# Fitting a minibinder against a charged strand edge

How do you grip a surface where charged and oily side chains sit side by side? On this DUF7668 domain-containing protein, a strand carrying aspartate, arginine and valine lies near a polar helix and a proline-bearing loop. A binder must cover the nonpolar patches without leaving the polar groups unpartnered.

Target sequence: MIEDVVRQIVLLLVHGEFEKLENMKMLGPSTREEYALALQNYLRGREVLCEPPPEAFSQLEVDKTRDAKRWRVDFDLWTDRGRSDLTAQIYVEEVSPGVGHGVLYDLRVL

Starting binder, 91 residues: DRRKRKALIYAAERRVVRALVRRGFIEADNYERLYLGSFFDDSGDYRALMRVRPRDDPDAPRVYVLIRANRAGDLEFTFSTDEGRVTLTER

In silico complex, binder last:
Amino acid sequence: MIEDVVRQIVLLLVHGEFEKLENMKMLGPSTREEYALALQNYLRGREVLCEPPPEAFSQLEVDKTRDAKRWRVDFDLWTDRGRSDLTAQIYVEEVSPGVGHGVLYDLRVL
Amino acid sequence: DRRKRKALIYAAERRVVRALVRRGFIEADNYERLYLGSFFDDSGDYRALMRVRPRDDPDAPRVYVLIRANRAGDLEFTFSTDEGRVTLTER
């Protein structure tokens, strides 16, 4: 559940599918343009986002939120230079048994 | 040490938000933020551009905050107001 939701959001980010993220209600409090800008400002035309290795998704660091309604995942994005310090901060909630929905909260260096 | 780096970043963020609340630009429980850029520079200092606004009013004026923090935790940030730019320095 959580792993699949995180993989979906991350792969959409890697392929620059911000409109799709928005249409699927997977973007947080900001516009798709602001998330795209945050990514562009990190990459600076010097790096390219890449699909993470499969084991990155099997080794997630997952925390429950204070209200215990959601999970918080901090996932380091990967570039052509390897694992980066640009972190996608994602919330996941279970919307039906075994079915999760994720929202990208922030893209930031951590 | 990634753990120490995260602690520095979160401490800087808390201090910036606290300063904005104290000055009346945002409310502690009713704001949202997004980082529009962040990195560690060649000197090892954390630098970030953070946009802040009230959570429940997407049309409210945005506050843009430039943040710089060194490894010792010295914090400097600049934000825009109607009366001009304000720079604060904390140790």

The binder's first strand runs along target residues D106 to V109, its first helix covers L110, and its second strand reaches the P29 loop. All structures and outcomes here are computed, with each edit's effect inferred from a prediction instead of measured.

## The second strand, first strand and helix

Under R53Q, in the binder's second strand, predicted affinity goes down in trial 1. Arginine hydrogen-bonds to the backbone of target P29, while the shorter glutamine finds no lasting partner, perhaps for lack of reach. The starting design remains the running best.

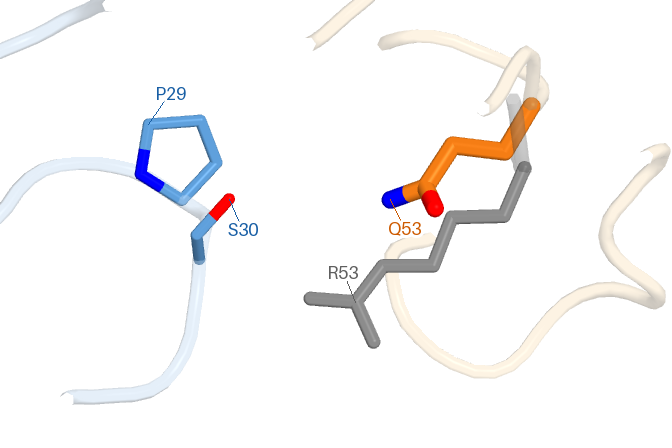
R53Q near target P29 and S30, with the old side chain gray, the new one orange and target residues blue. Each close-up shows one of several predicted models, with close polar atoms joined by dashes; the discussion ignores those that don't recur across predictions.

Trial 2 combines L36H and S38D in the first strand with R51D in the second, and is predicted to bind far more loosely. Originally, binder L36 touches target E34 and N41, S38 bonds to target V109's backbone, and R51 pairs with target E34. The variant has no reliable placement and is dropped. Facing a glutamate with aspartate may hurt, but no edit is isolated.

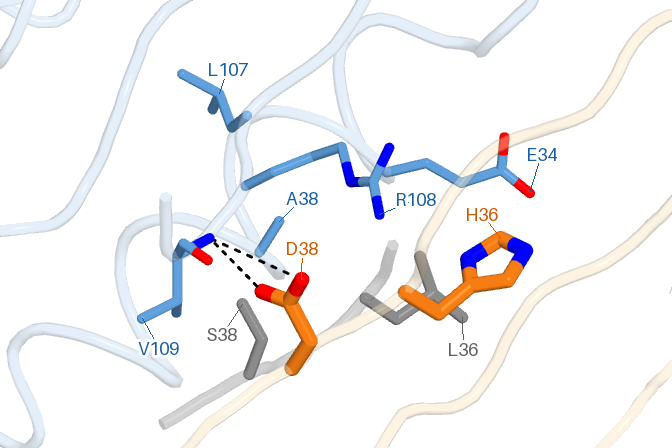
S38D and L36H near target E34, A38 and L107 to V109.

Following helix edits Y10D and E13G plus loop edit R62F, trial 3 is expected to bind far worse than the running best. The original residues engage target Q89 and L110, R108, and E34, respectively. Glycine might also loosen the helix, but with no dependable model of the complex, the cause stays open. None is kept.

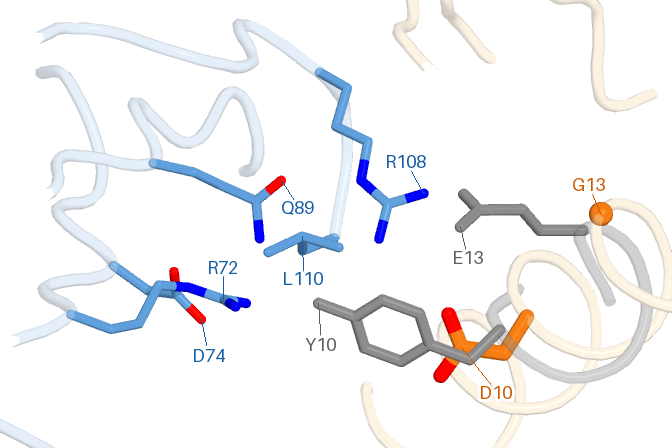
Y10D and E13G near target Q89, R108 and L110.

On the prediction for trial 4, L34N in the first strand would make binding stronger. Leucine rests against target S30, E34, Y35 and D106. Asparagine instead touches target P29 and hydrogen-bonds to Y105's backbone, suggesting that a small amide suits these polar surroundings. This becomes the running best.

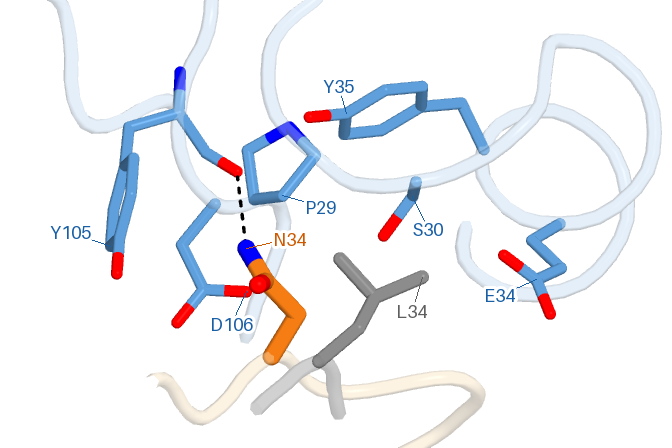
L34N among target P29, S30, E34, Y35, Y105 and D106.

With R51K in place in the second strand, trial 5's predicted binding is about the same as for the running best. Lysine keeps the salt bridge to target E34 but loses arginine's bond to the P29 backbone, so positive charge may be enough here. R51 stays.

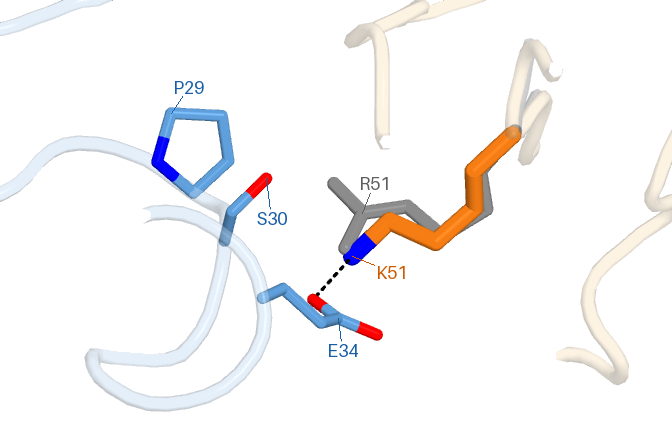
R51K beside target P29, S30 and E34.

## Around target R108, V109 and L110

Under Y46R, also in the second strand, predicted affinity falls sharply in trial 6. Tyrosine only grazes target R108, and the arginine variant cannot be placed with confidence. Repulsion between the arginines, or disruption of the binder's own sheet, could be responsible. The edit is discarded.

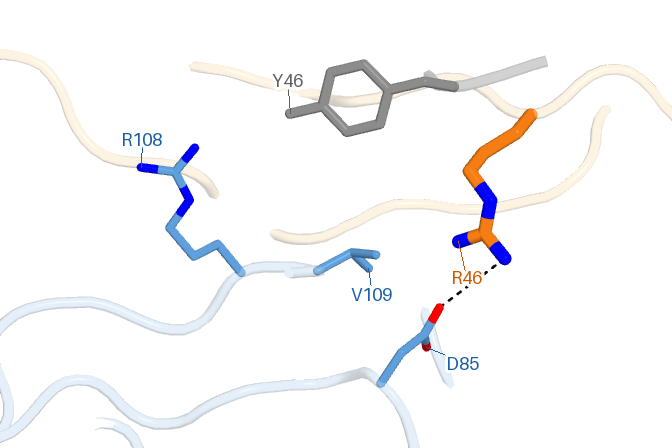
Y46R near target D85, R108 and V109.

Trial 7 pairs Y35F and S38D in the first strand, and is modelled to bind much more loosely. Phenylalanine keeps the backbone bond to target D106 and still lies against R108, but lacks tyrosine's hydrogen bond to that arginine. Aspartate retains serine's contacts with target V109 and adds one with R108. The missing hydroxyl or a crowded carboxylate could explain the drop, and neither edit is kept.

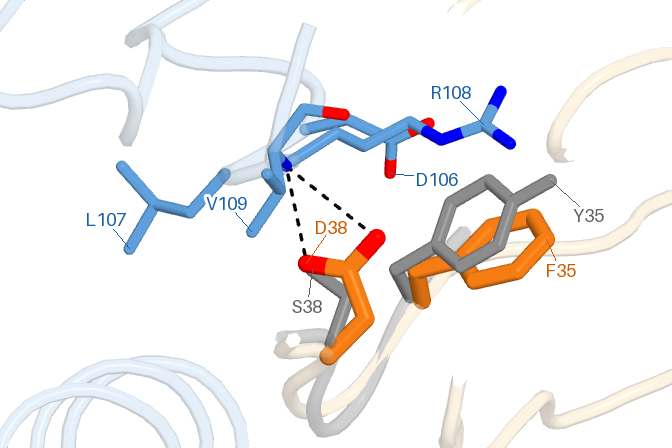
Y35F and S38D along target D106 to V109.

Following E13V in the helix and S38A in the first strand, trial 8 should bind about as well as the running best, by prediction. Valine gives up the salt bridge to target R108. Alanine still touches target V109 but loses serine's bond to its backbone. Neither polar contact looks essential, and the running best is unchanged.

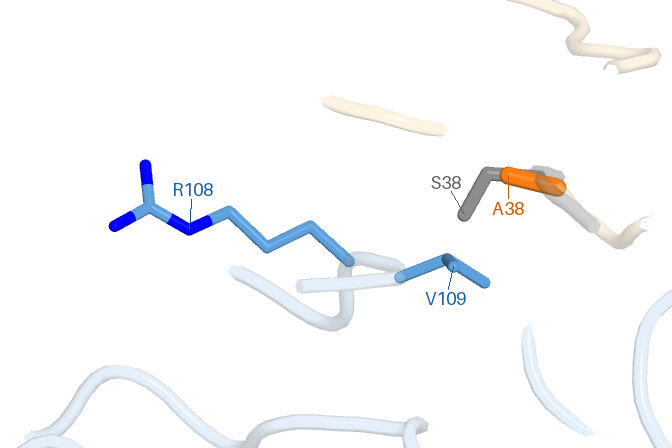
S38A beside target R108 and V109.

On the prediction for trial 9, the helix edits I9L, Y10F and E13K would make binding far weaker. Leucine keeps isoleucine's contact with target L110 but loses V109, and phenylalanine slips off L110. Lysine replaces a salt-bridge partner of target R108 with a like charge. Any of these could contribute, and all are dropped.

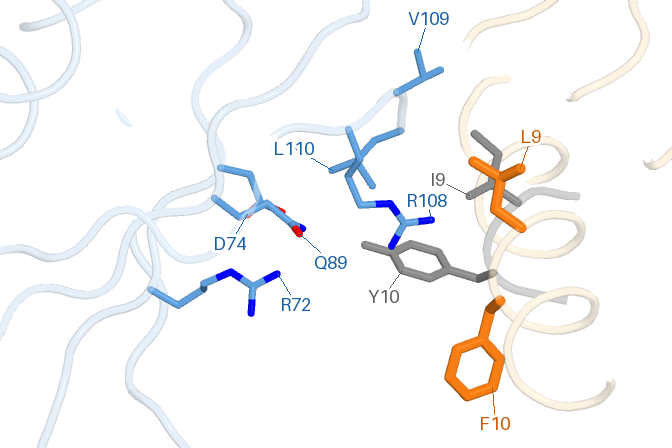
I9L and Y10F near target R108, V109 and L110.

With E13I alone in the helix, trial 10's computed binding roughly matches the running best. Isoleucine makes no persistent target contact, which strengthens the case that the salt bridge to target R108 is dispensable. The edit is not adopted.

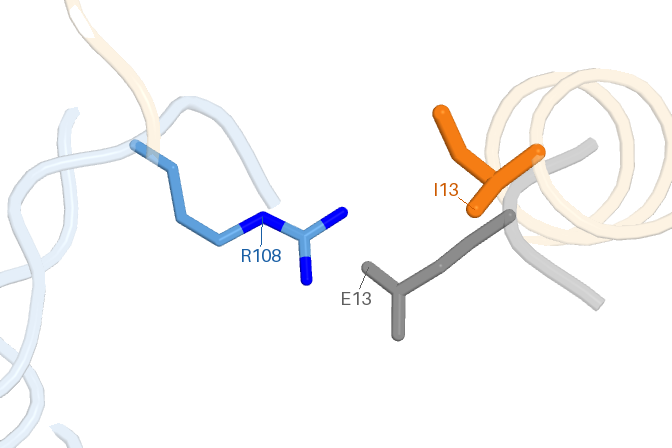
E13I near target R108.

Under S38L in the first strand, predicted affinity plunges in trial 11. Serine sits against target V109 and bonds to its backbone, whereas the leucine variant yields no trustworthy complex. Since alanine is tolerated without that bond, bulk is the likelier problem. S38 stays.

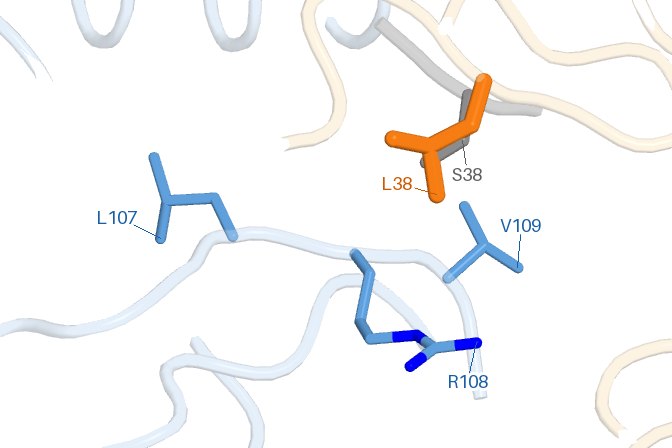
S38L against target L107, R108 and V109.

## Along the first strand and its neighbours

Trial 12 brings R33Q to the first strand and Y46F to the second, and is predicted to bind more tightly. R33 pairs with target D106 but also sits near the like-charged R108, while neutral glutamine just brushes Y105 and D106. Position 46 shifts its faint contact from target R108 to V109. Relieved repulsion or a more nonpolar surface could help, though the two cannot be separated. Both enter the running best.

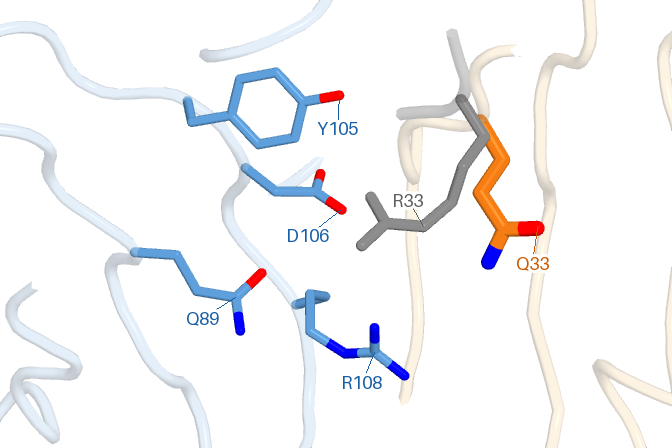
R33Q near target Q89, Y105, D106 and R108.

Following Q33M, F39H and F40Y, all in the first strand, trial 13 is expected to bind better than the running best. Methionine skims target Y105 and D106 as glutamine does, histidine touches target R44 more lightly than phenylalanine, and tyrosine stays on V109. Binder N34 and Y35 now settle against target D106, and F46 against V109, so the gain may come from a closer overall fit. All three carry forward.

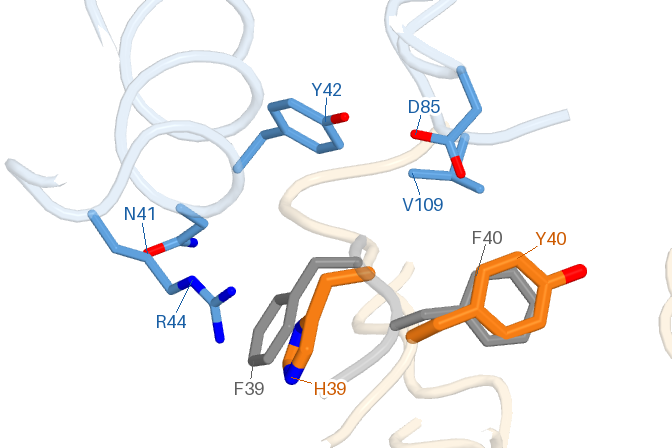
F39H and F40Y near target N41, Y42, R44 and V109.

On the prediction for trial 14, R18A in the helix, E32D in the first strand and N70S in the third would make binding far weaker. Positions 18 and 70 have no stable target contact before or after, and aspartate preserves glutamate's contacts with target P29 and Y105. Binder Y35 loses its hydrogen bond to target R108, but the contacts do not reveal which edit is responsible. The set is dropped.

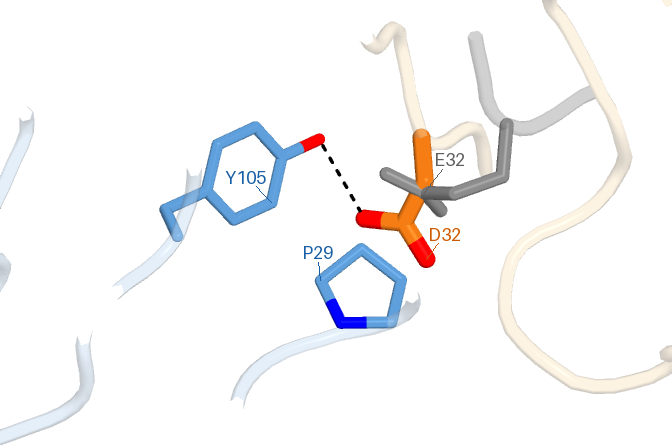
E32D beside target P29 and Y105.

With M33Q in place in the first strand, trial 15's predicted binding is far weaker than for the running best. Both side chains make only glancing contact with target Y105 and D106, yet binder N34 leaves D106 and R51 loses its bonds to target P29 and S30. This lone reversal suggests methionine matters in the current sequence, perhaps by positioning its neighbours. M33 stays.

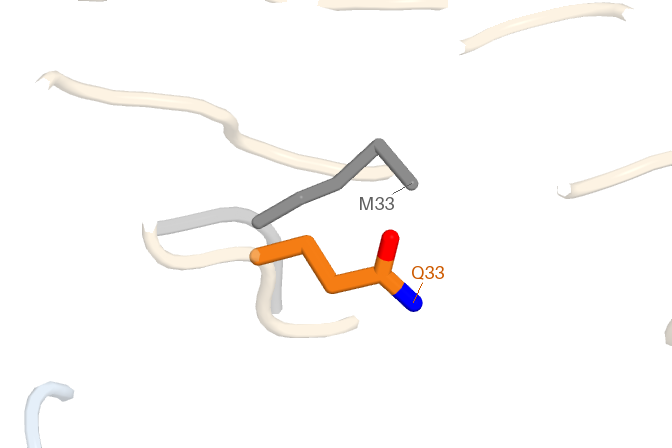
M33Q, with no target residue close enough to be drawn.

Under the first-strand edits E32D, M33Q and H39Y, predicted affinity goes down in trial 16. Aspartate again holds target P29 and Y105, glutamine now hydrogen-bonds to D106, and tyrosine rests more fully on R44 than histidine does. However, binder N34 and Y35 lose their packing against target D106. The drop is milder than with M33Q alone, hinting at partial compensation, but none is kept.

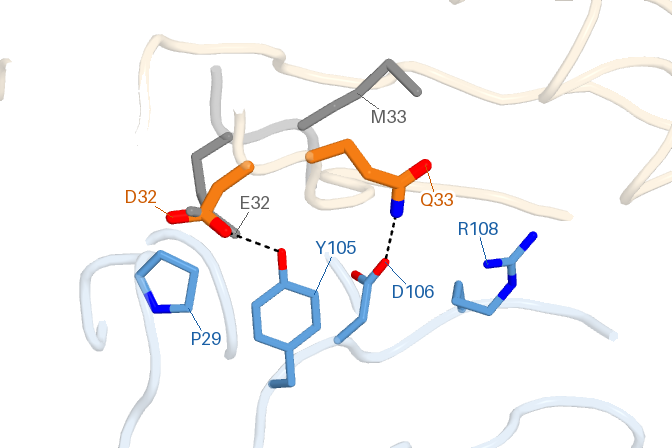
E32D and M33Q near target P29, Y105, D106 and R108.

Trial 17 joins Y10F in the helix with N34Y in the first strand, and is predicted to bind far more loosely. Phenylalanine preserves tyrosine's contact with target L110. Y34 keeps asparagine's contact with target P29 but loses D106, and binder E32 detaches from P29 and Y105. The larger ring may crowd this corner, though Y10F could share the blame. Both are discarded.

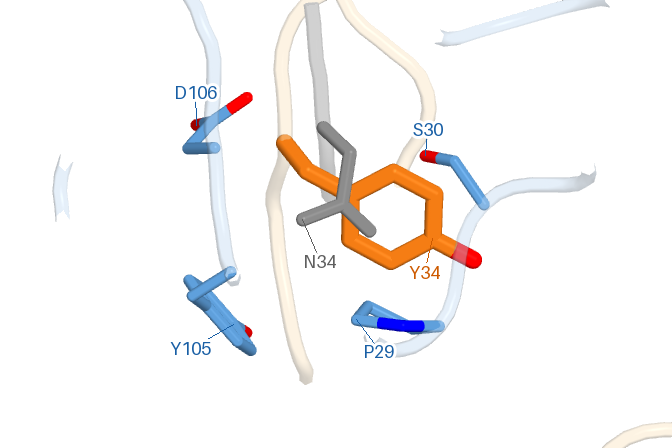
N34Y near target P29, S30, Y105 and D106.

## The whole interface

The overall best is the trial 13 design, which differs from the start by R33M, L34N, F39H, F40Y and Y46F. Its interface is modelled with confidence, and its predicted binding is far better than the starting design's.

Final sequence: DRRKRKALIYAAERRVVRALVRRGFIEADNYEMNYLGSHYDDSGDFRALMRVRPRDDPDAPRVYVLIRANRAGDLEFTFSTDEGRVTLTER

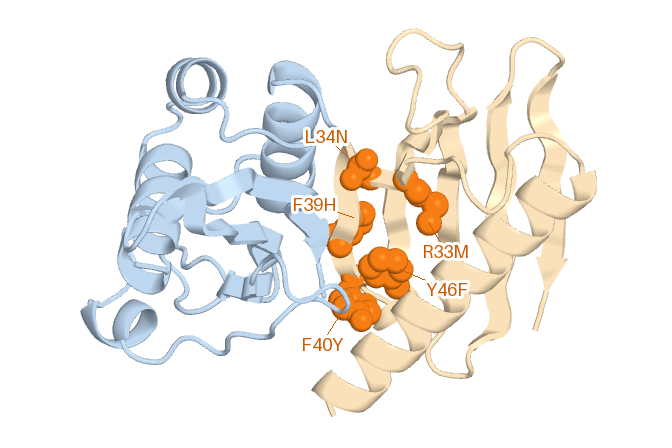
The final complex, with the target pale blue, the binder pale orange and side chains that differ from the start as orange spheres.

The predictions favor a binder strand fitted closely along target D106 to V109. On the binder, that means methionine at 33, a small amide at 34 and a small side chain at 38, with Y35 bonding to target D106 and R108 and L36 resting on the target's helix. Aromatic residues at 40 and 46 cover target V109, while K6, I9 and Y10 cover L110, although these preferences are less well isolated.

Near the target's P29 loop, the predictions support arginine at binder position 53 and a positive residue at 51 facing target E34. Position 13 can do without its salt bridge. They argue against leucine at 38, arginine at 46 and glutamine at 33 in the final sequence. Aspartate at 32 or 38, phenylalanine at 10 and tyrosine at 34 also warrant caution, though each appears only alongside other edits.